The target was a GntR family transcriptional regulator from Bacillota, possibly just one domain of it.

Target sequence: MNIFLSNLSGKSLYEQIYEQIKQQILEGTLSAGAALPTIRGLAKDLKISVITTARAYSDLERDGFIYSVVGKGSFVSERNQEFVSRQNRSEMRENIQKAVQIARRMNMTRQDFREFVEEVAEGEQWKD

Starting nanobody (VHH), numbered sequentially along the chain: QVQLQESGGGLVQAGGSLRLSCTASGRGFSTYSIGWFRQAPGKDREFVAAISTDGRFTDNAGSVKGRFTISRDNAKNTVYLQMNSLKPEDTAVYYCAAIKDGYEFTVENVDYWGQGTQVTVSS

Structure prediction before any mutation:
Amino acid sequence: MNIFLSNLSGKSLYEQIYEQIKQQILEGTLSAGAALPTIRGLAKDLKISVITTARAYSDLERDGFIYSVVGKGSFVSERNQEFVSRQNRSEMRENIQKAVQIARRMNMTRQDFREFVEEVAEGEQWKD
Amino acid sequence: QVQLQESGGGLVQAGGSLRLSCTASGRGFSTYSIGWFRQAPGKDREFVAAISTDGRFTDNAGSVKGRFTISRDNAKNTVYLQMNSLKPEDTAVYYCAAIKDGYEFTVENVDYWGQGTQVTVSS
Repeated sequence: MNIFLSNLSGKSLYEQIYEQIKQQILEGTLSAGAALPTIRGLAKDLKISVITTARAYSDLERDGFIYSVVGKGSFVSERNQEFVSRQNRSEMRENIQKAVQIARRMNMTRQDFREFVEEVAEGEQWKD
Repeated sequence: QVQLQESGGGLVQAGGSLRLSCTASGRGFSTYSIGWFRQAPGKDREFVAAISTDGRFTDNAGSVKGRFTISRDNAKNTVYLQMNSLKPEDTAVYYCAAIKDGYEFTVENVDYWGQGTQVTVSS
């Protein structure tokens, strides 16, 4: 599990930890049933407050990404493909909405936005 | 600026209890995590306990775990340290400390210190 914290990101340390763990779970880098570092261990490694790490783990558990076993630690939740797909689609919708807001501030037409989306997508590899 | 004022220190018998208070004033109190450090004679300041800005999450040093409880009353801008089962080795000056939310509770990261309150535990 790799966590990079930045004071330049504009996000709180809590948000950065939460989002990065969530993203690694959704990408499959952290497999279902995998153990997370202990709250204290991660806080020590990142040189941050145990309180902040505890909050991130608490919210990941609340949102169904991890579960805790008393005396044993925290683990990546078992998720069916449907749950993962819904979470990914929700995130994609949110990012597209943010891009639309930027495009509107730039006075782009809908057609200009579509063309830009295609330009961005051309540089990527797509499945069949 | 945040200003911190400790109270509640004193002399207590081993096995006894004491409750410290830290009252804060000034702008930005709500953006700081509050904690307690202590300094025994001839030793460096060490972390004791910390509480999140909303009071939901706490952390305790291993040496005081199960004996000390930190709590927060945001309506009174006050953080409390309830110290139970006190031992002579708990004798120290106790300092209230404010650290920006998210940052590790170390002496180097403290933005504001209180003046300290003496706790003496007799055998």

All structures and effects below are a model's predictions, not measurements, and real binding may differ.

The first mutant changed D to L at position 59, in the binder's CDR2, and was predicted to bind the target more loosely than the starting design. Neither sequence could be placed on the target with confidence, so no contact accounted for trading a small acid for a hydrophobic side chain. The starting design remained the parent, the design on which each new mutant was built.

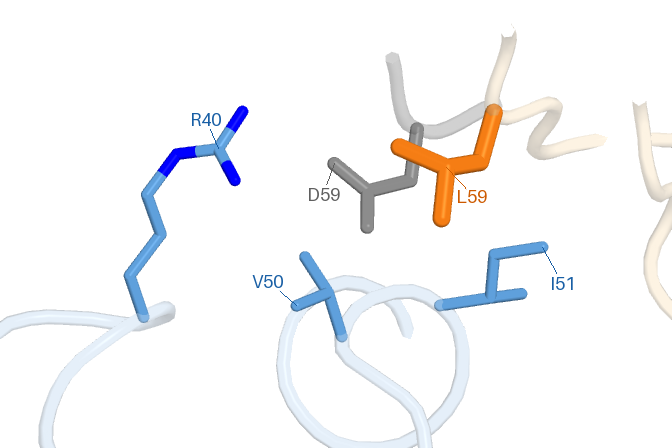
D to L at position 59 near target R40, V50 and I51, with the old side chain in gray, the new one in orange and target residues in blue. The close-ups each come from a single predicted structure, whose polar contacts are dashed; the discussion ignores those that don't recur across predictions.

Given S to D at position 52, also in CDR2, predicted binding stayed about level. The replacement put a negative charge where a small hydroxyl had been, but the binding mode was still unresolved, so the result said little about what this position needed. It was not kept.

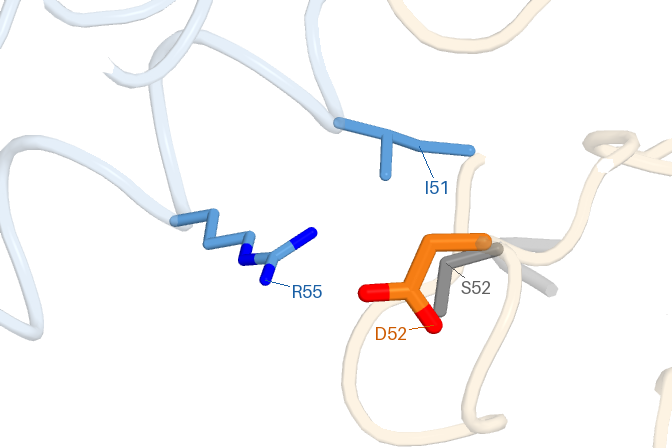
S to D at position 52, with target I51 and R55.

Introducing E to M at position 104, in CDR3, lowered the computed affinity. Methionine has a similar reach to glutamate but lacks its charge and its strong hydrogen-bond acceptors. With no reliable complex for either sequence, the loss could not be traced to any target residue, and E104 stayed.

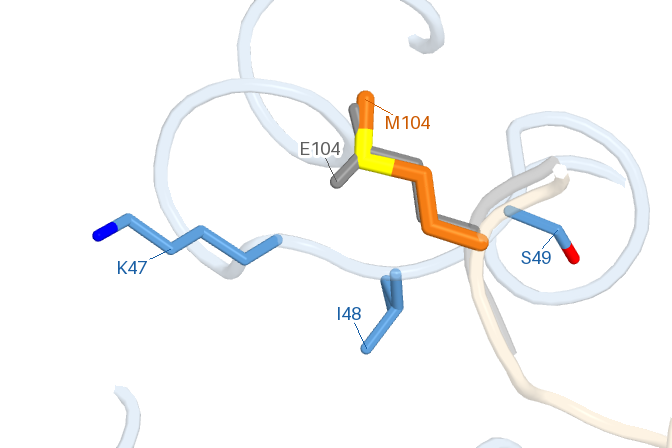
E to M at position 104, with target K47, I48 and S49.

The pairing of A to V at position 50, in CDR2, with Y to L at position 103, in CDR3, seemed to hurt predicted binding. One replacement added bulk and the other removed an aromatic ring. The model again settled on no binding mode, and the effects of the two could not be separated. Both were dropped.

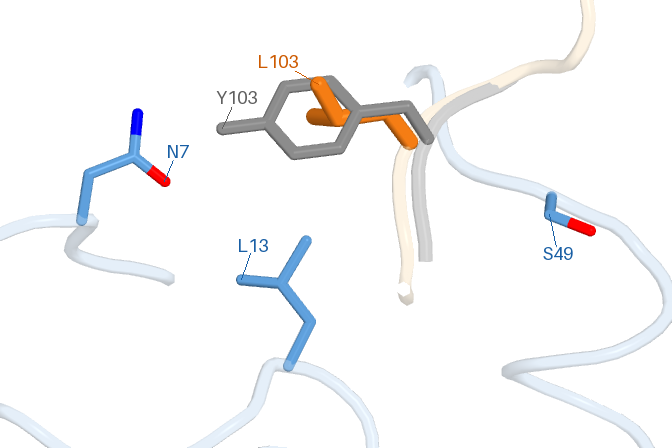
Y to L at position 103, with target N7, L13 and S49.

With F to Y at position 57, in CDR2, predicted binding went up sharply, and the nanobody took on a well-defined pose. Binder Y57 lay against target I39, V50 and A54, a hydrophobic patch well suited to a broad aromatic ring. In the same pose, binder D59 gripped target V50 while CDR3 reached the surface around target S49, T52 and R55. Tyrosine differs from phenylalanine only by a hydroxyl, and no hydrogen bond was seen for it, so the contacts did not explain why such a small addition mattered so much. This mutant became the parent.

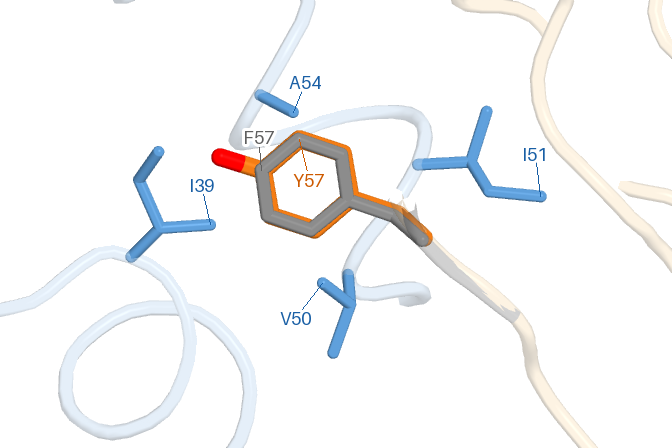
F to Y at position 57, with the earlier binder superposed on the mutant's pose beside target I39, V50, I51 and A54.

The mutant with E to Q at position 104 was predicted to bind far more loosely than this parent. Binder E104 had packed against target L13, I48 and S49, and had hydrogen-bonded to the backbone of S49 and the side chains of S49 and T52. With glutamine, the complex was no longer well defined. The two residues are almost the same shape, which suggested that the charged carboxylate mattered, as a strong acceptor for this cluster of backbone and hydroxyl donors. The parent was retained.

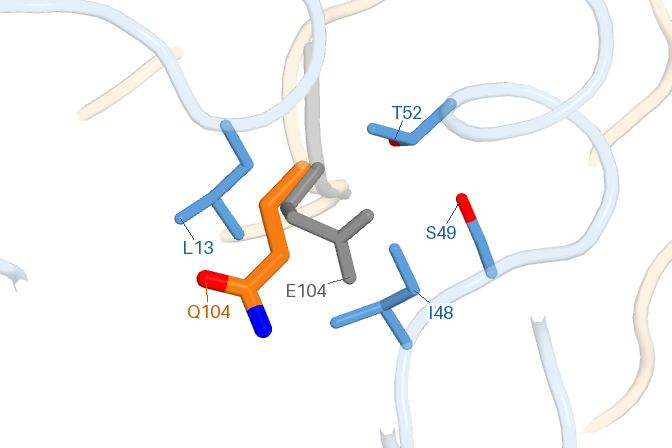
E to Q at position 104, superposed on the parent's pose, with target L13, I48, S49 and T52.

Given I to L at position 51 together with D to W at position 59, both in CDR2, computed binding dropped steeply. Binder I51 had only grazed the target's own I51, whereas binder D59 had packed against target S49 and V50 and hydrogen-bonded to the V50 backbone. The mutant had no dependable pose. A bulky indole in place of a short acceptor was the likelier cause, though the pair did not isolate it. Neither replacement was kept.

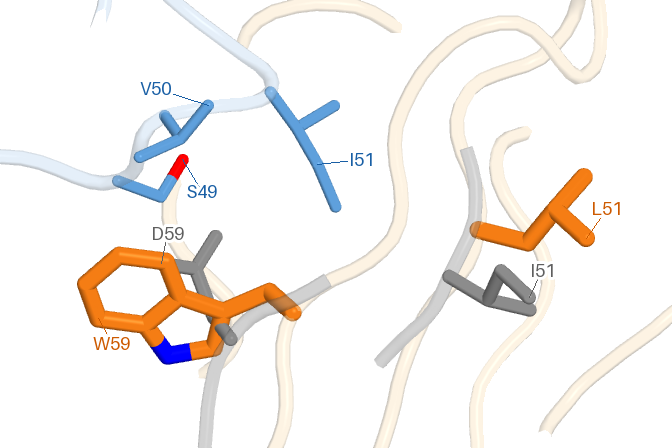
I to L at position 51 and D to W at position 59, with target S49, V50 and I51.

Introducing E to Y at position 104 greatly lowered the predicted affinity and left the nanobody's placement uncertain. An aromatic ring might in principle have packed against target L13 and I48, but it is larger and stiffer than glutamate, and a lone hydroxyl was probably a poor stand-in for the carboxylate at target S49 and T52. The replacement was discarded.

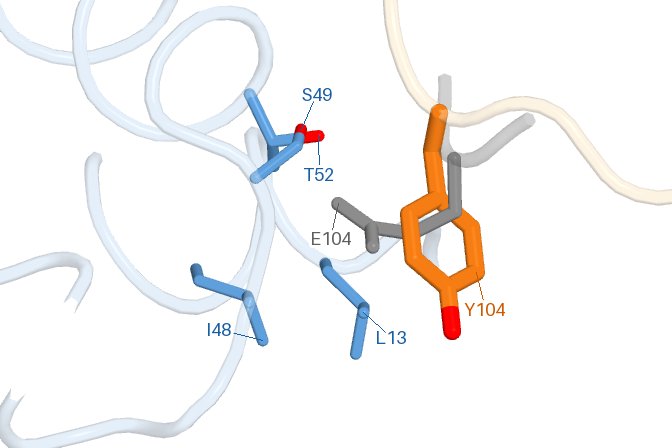
E to Y at position 104, superposed on the parent's pose, with target L13, I48, S49 and T52.

On its own, D to A at position 59 seemed to hurt modelled binding badly, and the defined pose disappeared. Alanine was unlikely to clash with anything, so the loss pointed to what had been removed: the aspartate's fit against target S49 and V50 and its hydrogen bond to the V50 backbone. Leucine and tryptophan could not have accepted that bond either. D59 was kept.

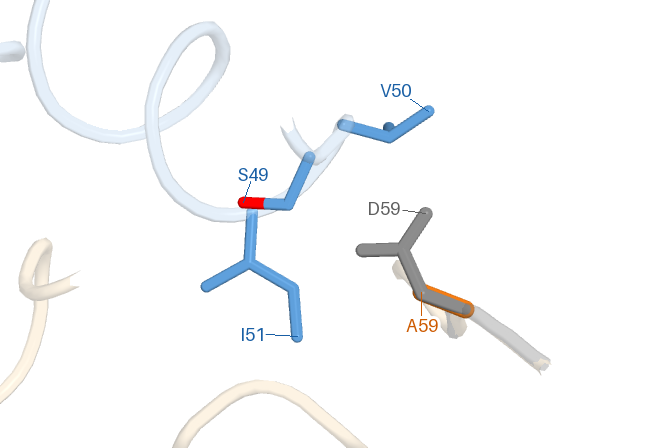
D to A at position 59, superposed on the parent's pose, with target S49, V50 and I51.

With Y to M at position 57, predicted binding went down, although the pose held. Binder M57 still touched target V50 and A54 but no longer reached I39. Elsewhere, binder D59 lost its hydrogen bond to the target V50 backbone, and binder Y103 lost its packing against target Y14. A slim, flexible side chain apparently covered only part of the patch and seated the rest of the nanobody less well than the ring had. Y57 stayed.

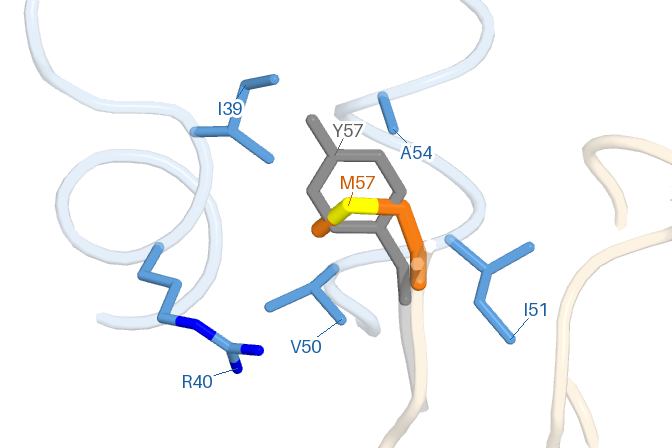
Y to M at position 57, with target I39, R40, V50, I51 and A54.

The mutant with G to I at position 102, in CDR3, was expected to bind much more loosely. Binder G102 had hydrogen-bonded through its backbone to target T52, and with isoleucine the model found no convincing complex. Glycine lets a loop come very close to a surface and adopt angles that other residues resist, so a branched side chain may have obstructed that approach or bent the loop out of shape. It was not carried forward.

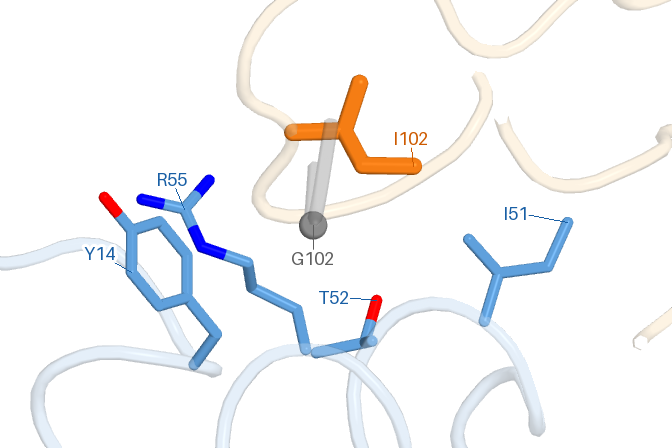
G to I at position 102, superposed on the parent's pose, with target Y14, I51, T52 and R55.

Given D to N at position 101 and Y to E at position 103, both in CDR3, predicted binding rose. Binder D101 had made a salt bridge and a backbone hydrogen bond with target R55, and N101 kept only the backbone bond. Binder Y103 had rested against target S12 and Y14, whereas E103 hydrogen-bonded to S12. The salt bridge and the aromatic packing were therefore dispensable, at least in this combination. A carboxylate is a good partner for a serine hydroxyl, but neither replacement was tested alone, so neither could be credited with the gain. The double mutant became the parent.

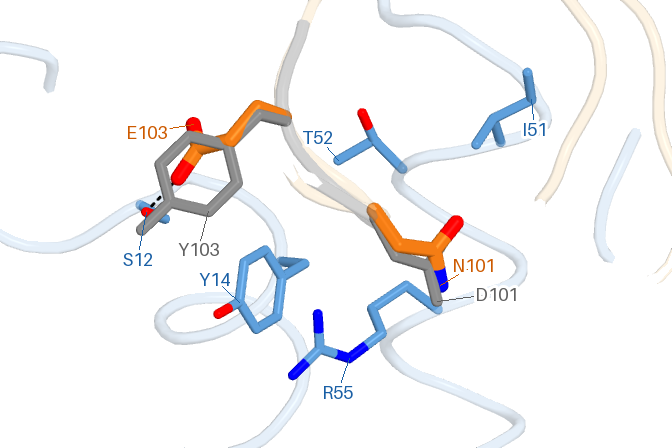
D to N at position 101 and Y to E at position 103, with target S12, Y14, I51, T52 and R55.

Introducing E to L at position 103 lowered the computed affinity by a wide margin, and the pose became unreliable. Leucine could not reproduce the hydrogen bond from binder E103 to target S12. Tyrosine had supported a pose without that bond, however, so the position seemed to need either a polar partner for S12 or a ring broad enough to lie across S12 and Y14. Leucine offered neither, and E103 was retained.

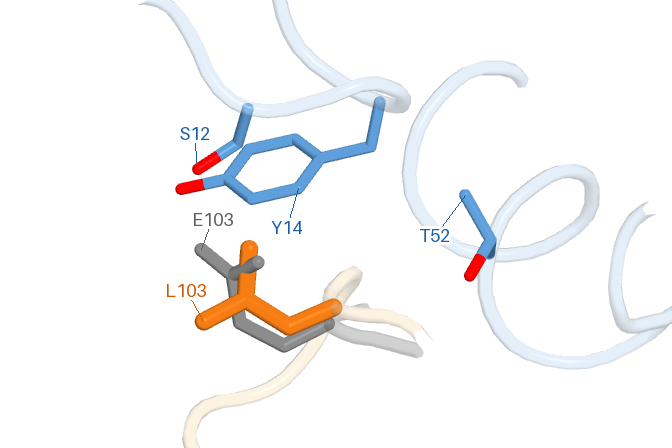
E to L at position 103, superposed on the parent's pose, with target S12, Y14 and T52.

Tried again on the current parent, E to Q at position 104 seemed to hurt predicted binding, though this time the pose survived. Binder Q104 kept the packing against target L13 and the hydrogen bond to T52, but lost the contact with I48 and the hydrogen bonds to the backbone and side chain of S49. Binder D59 picked up a hydrogen bond to target S49, which evidently did not compensate. The neutral amide appeared to do only part of the carboxylate's job, and E104 stayed.

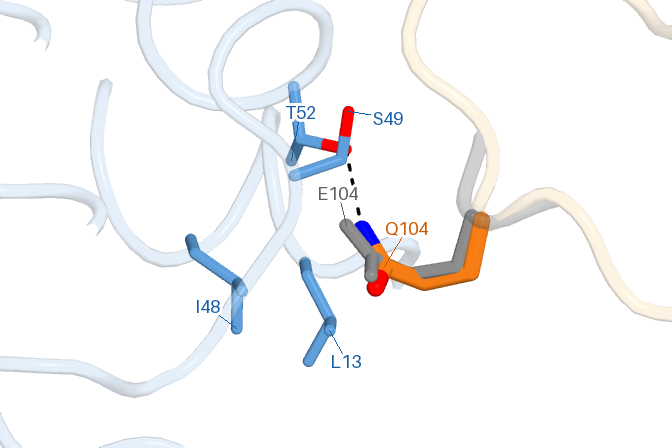
E to Q at position 104, with target L13, I48, S49 and T52.

With I to K at position 51 and Y to V at position 57, modelled binding went down heavily, and no trustworthy pose remained. Valine was probably too short to span target I39, V50 and A54, in line with the partial coverage by methionine. Binder I51 had scarcely met the target, but this residue usually points into the nanobody's core, where a charged lysine could unsettle CDR2. Either replacement might have been responsible, and both were dropped.

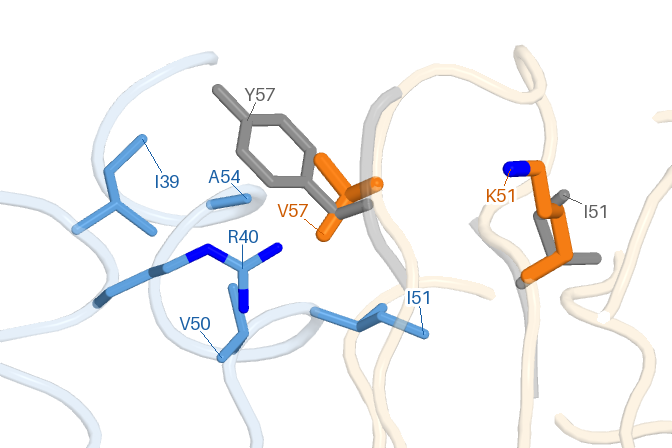
I to K at position 51 and Y to V at position 57, with target I39, R40, V50, I51 and A54.

The mutant with N to Q at position 101 was predicted to bind more loosely than the parent. Binder Q101 made the same backbone hydrogen bond to target R55 as N101, so the contacts did not explain the decline. The shorter aspartate and asparagine may simply have suited the shape of the loop better. N101 was kept.

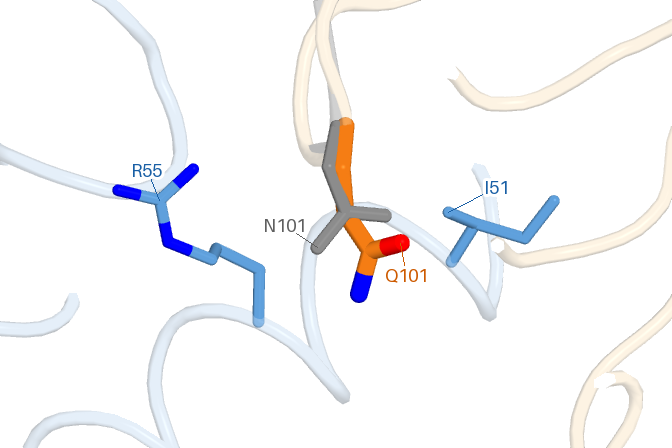
N to Q at position 101, with target I51 and R55.

Given F to P at position 105, in CDR3, computed binding rose. Binder F105 had only brushed target I51, whereas P105 packed against target S49. Its neighbours adjusted as well: binder E104 gained packing against S49 but lost its hydrogen bond to that side chain, while binder D59 gained a hydrogen bond to S49 and gave up one to the target I51 backbone. Proline restricts the backbone, so it may have steadied CDR3 while fitting more snugly at S49 than the large, little-used ring. This mutant became the parent.

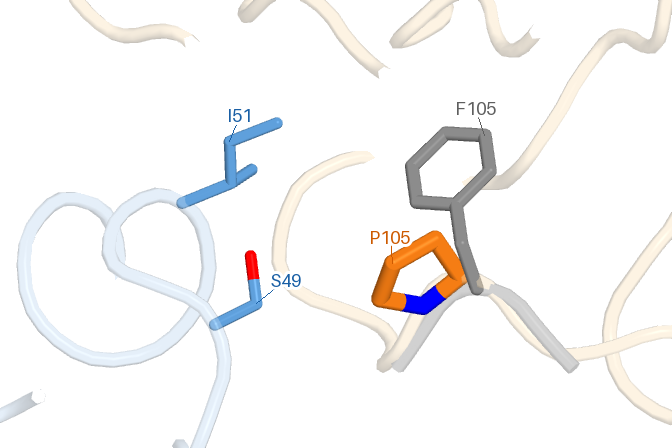
F to P at position 105, with target S49 and I51.

Introducing I to Y at position 51 lowered the predicted affinity. Binder Y51 made only glancing contact with target I51, as the isoleucine had. Binder D59 shifted its packing from target V50 to I51, and binder N101 gained packing against target R55. The larger residue may have nudged CDR2 off its seat on V50 while adding no useful contact of its own. It was not kept.

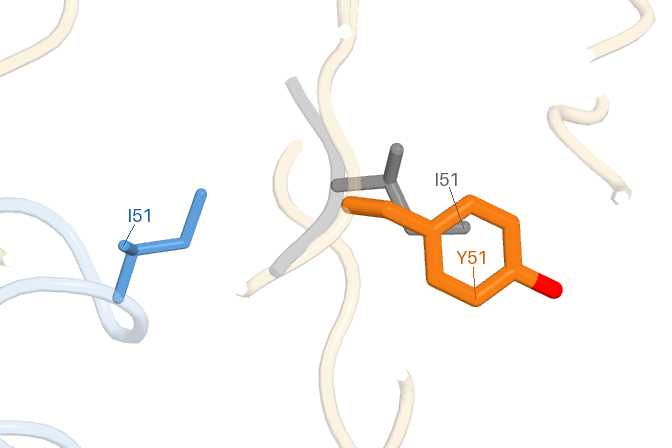
I to Y at binder position 51, with target I51.

The best design overall carried F to Y at position 57, D to N at position 101, Y to E at position 103 and F to P at position 105. It had a confidently modelled interface and was predicted to bind far better than the starting nanobody.

Final sequence: QVQLQESGGGLVQAGGSLRLSCTASGRGFSTYSIGWFRQAPGKDREFVAAISTDGRYTDNAGSVKGRFTISRDNAKNTVYLQMNSLKPEDTAVYYCAAIKNGEEPTVENVDYWGQGTQVTVSS

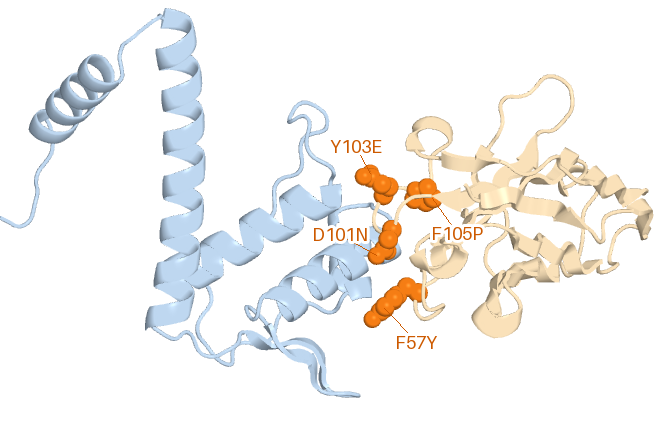
The whole final complex, with the target in pale blue, the binder in pale orange and the side chains that differ from the start as orange spheres.

For this target, the predictions favored a binder that covered a small hydrophobic patch and anchored acidic side chains on either side of target S49. In CDR2, they favored tyrosine at position 57 over target I39, V50 and A54, and aspartate at position 59 to hydrogen-bond with target S49 and the V50 backbone. Binder S52 packed against target I51, though its preferences were barely explored.

In CDR3, they favored glutamate at position 104, lying along target L13, I48 and S49 and bonding to T52 and the S49 backbone. Around it they favored a short side chain at 101 and glycine at 102, whose backbones met target R55 and T52 respectively, glutamate at 103 facing target S12, and compact proline at 105 against target S49. A salt bridge to target R55 was not required.

The predictions disfavored removing the carboxylate at binder position 59 or 104, even for the closely related amide at 104. They also went against phenylalanine or nonaromatic residues at 57, a longer side chain at 101, bulk at 102 and leucine at 103. Binder I51 hardly reached the target, yet every mutant that replaced it was predicted to bind more weakly, which argued for leaving it alone.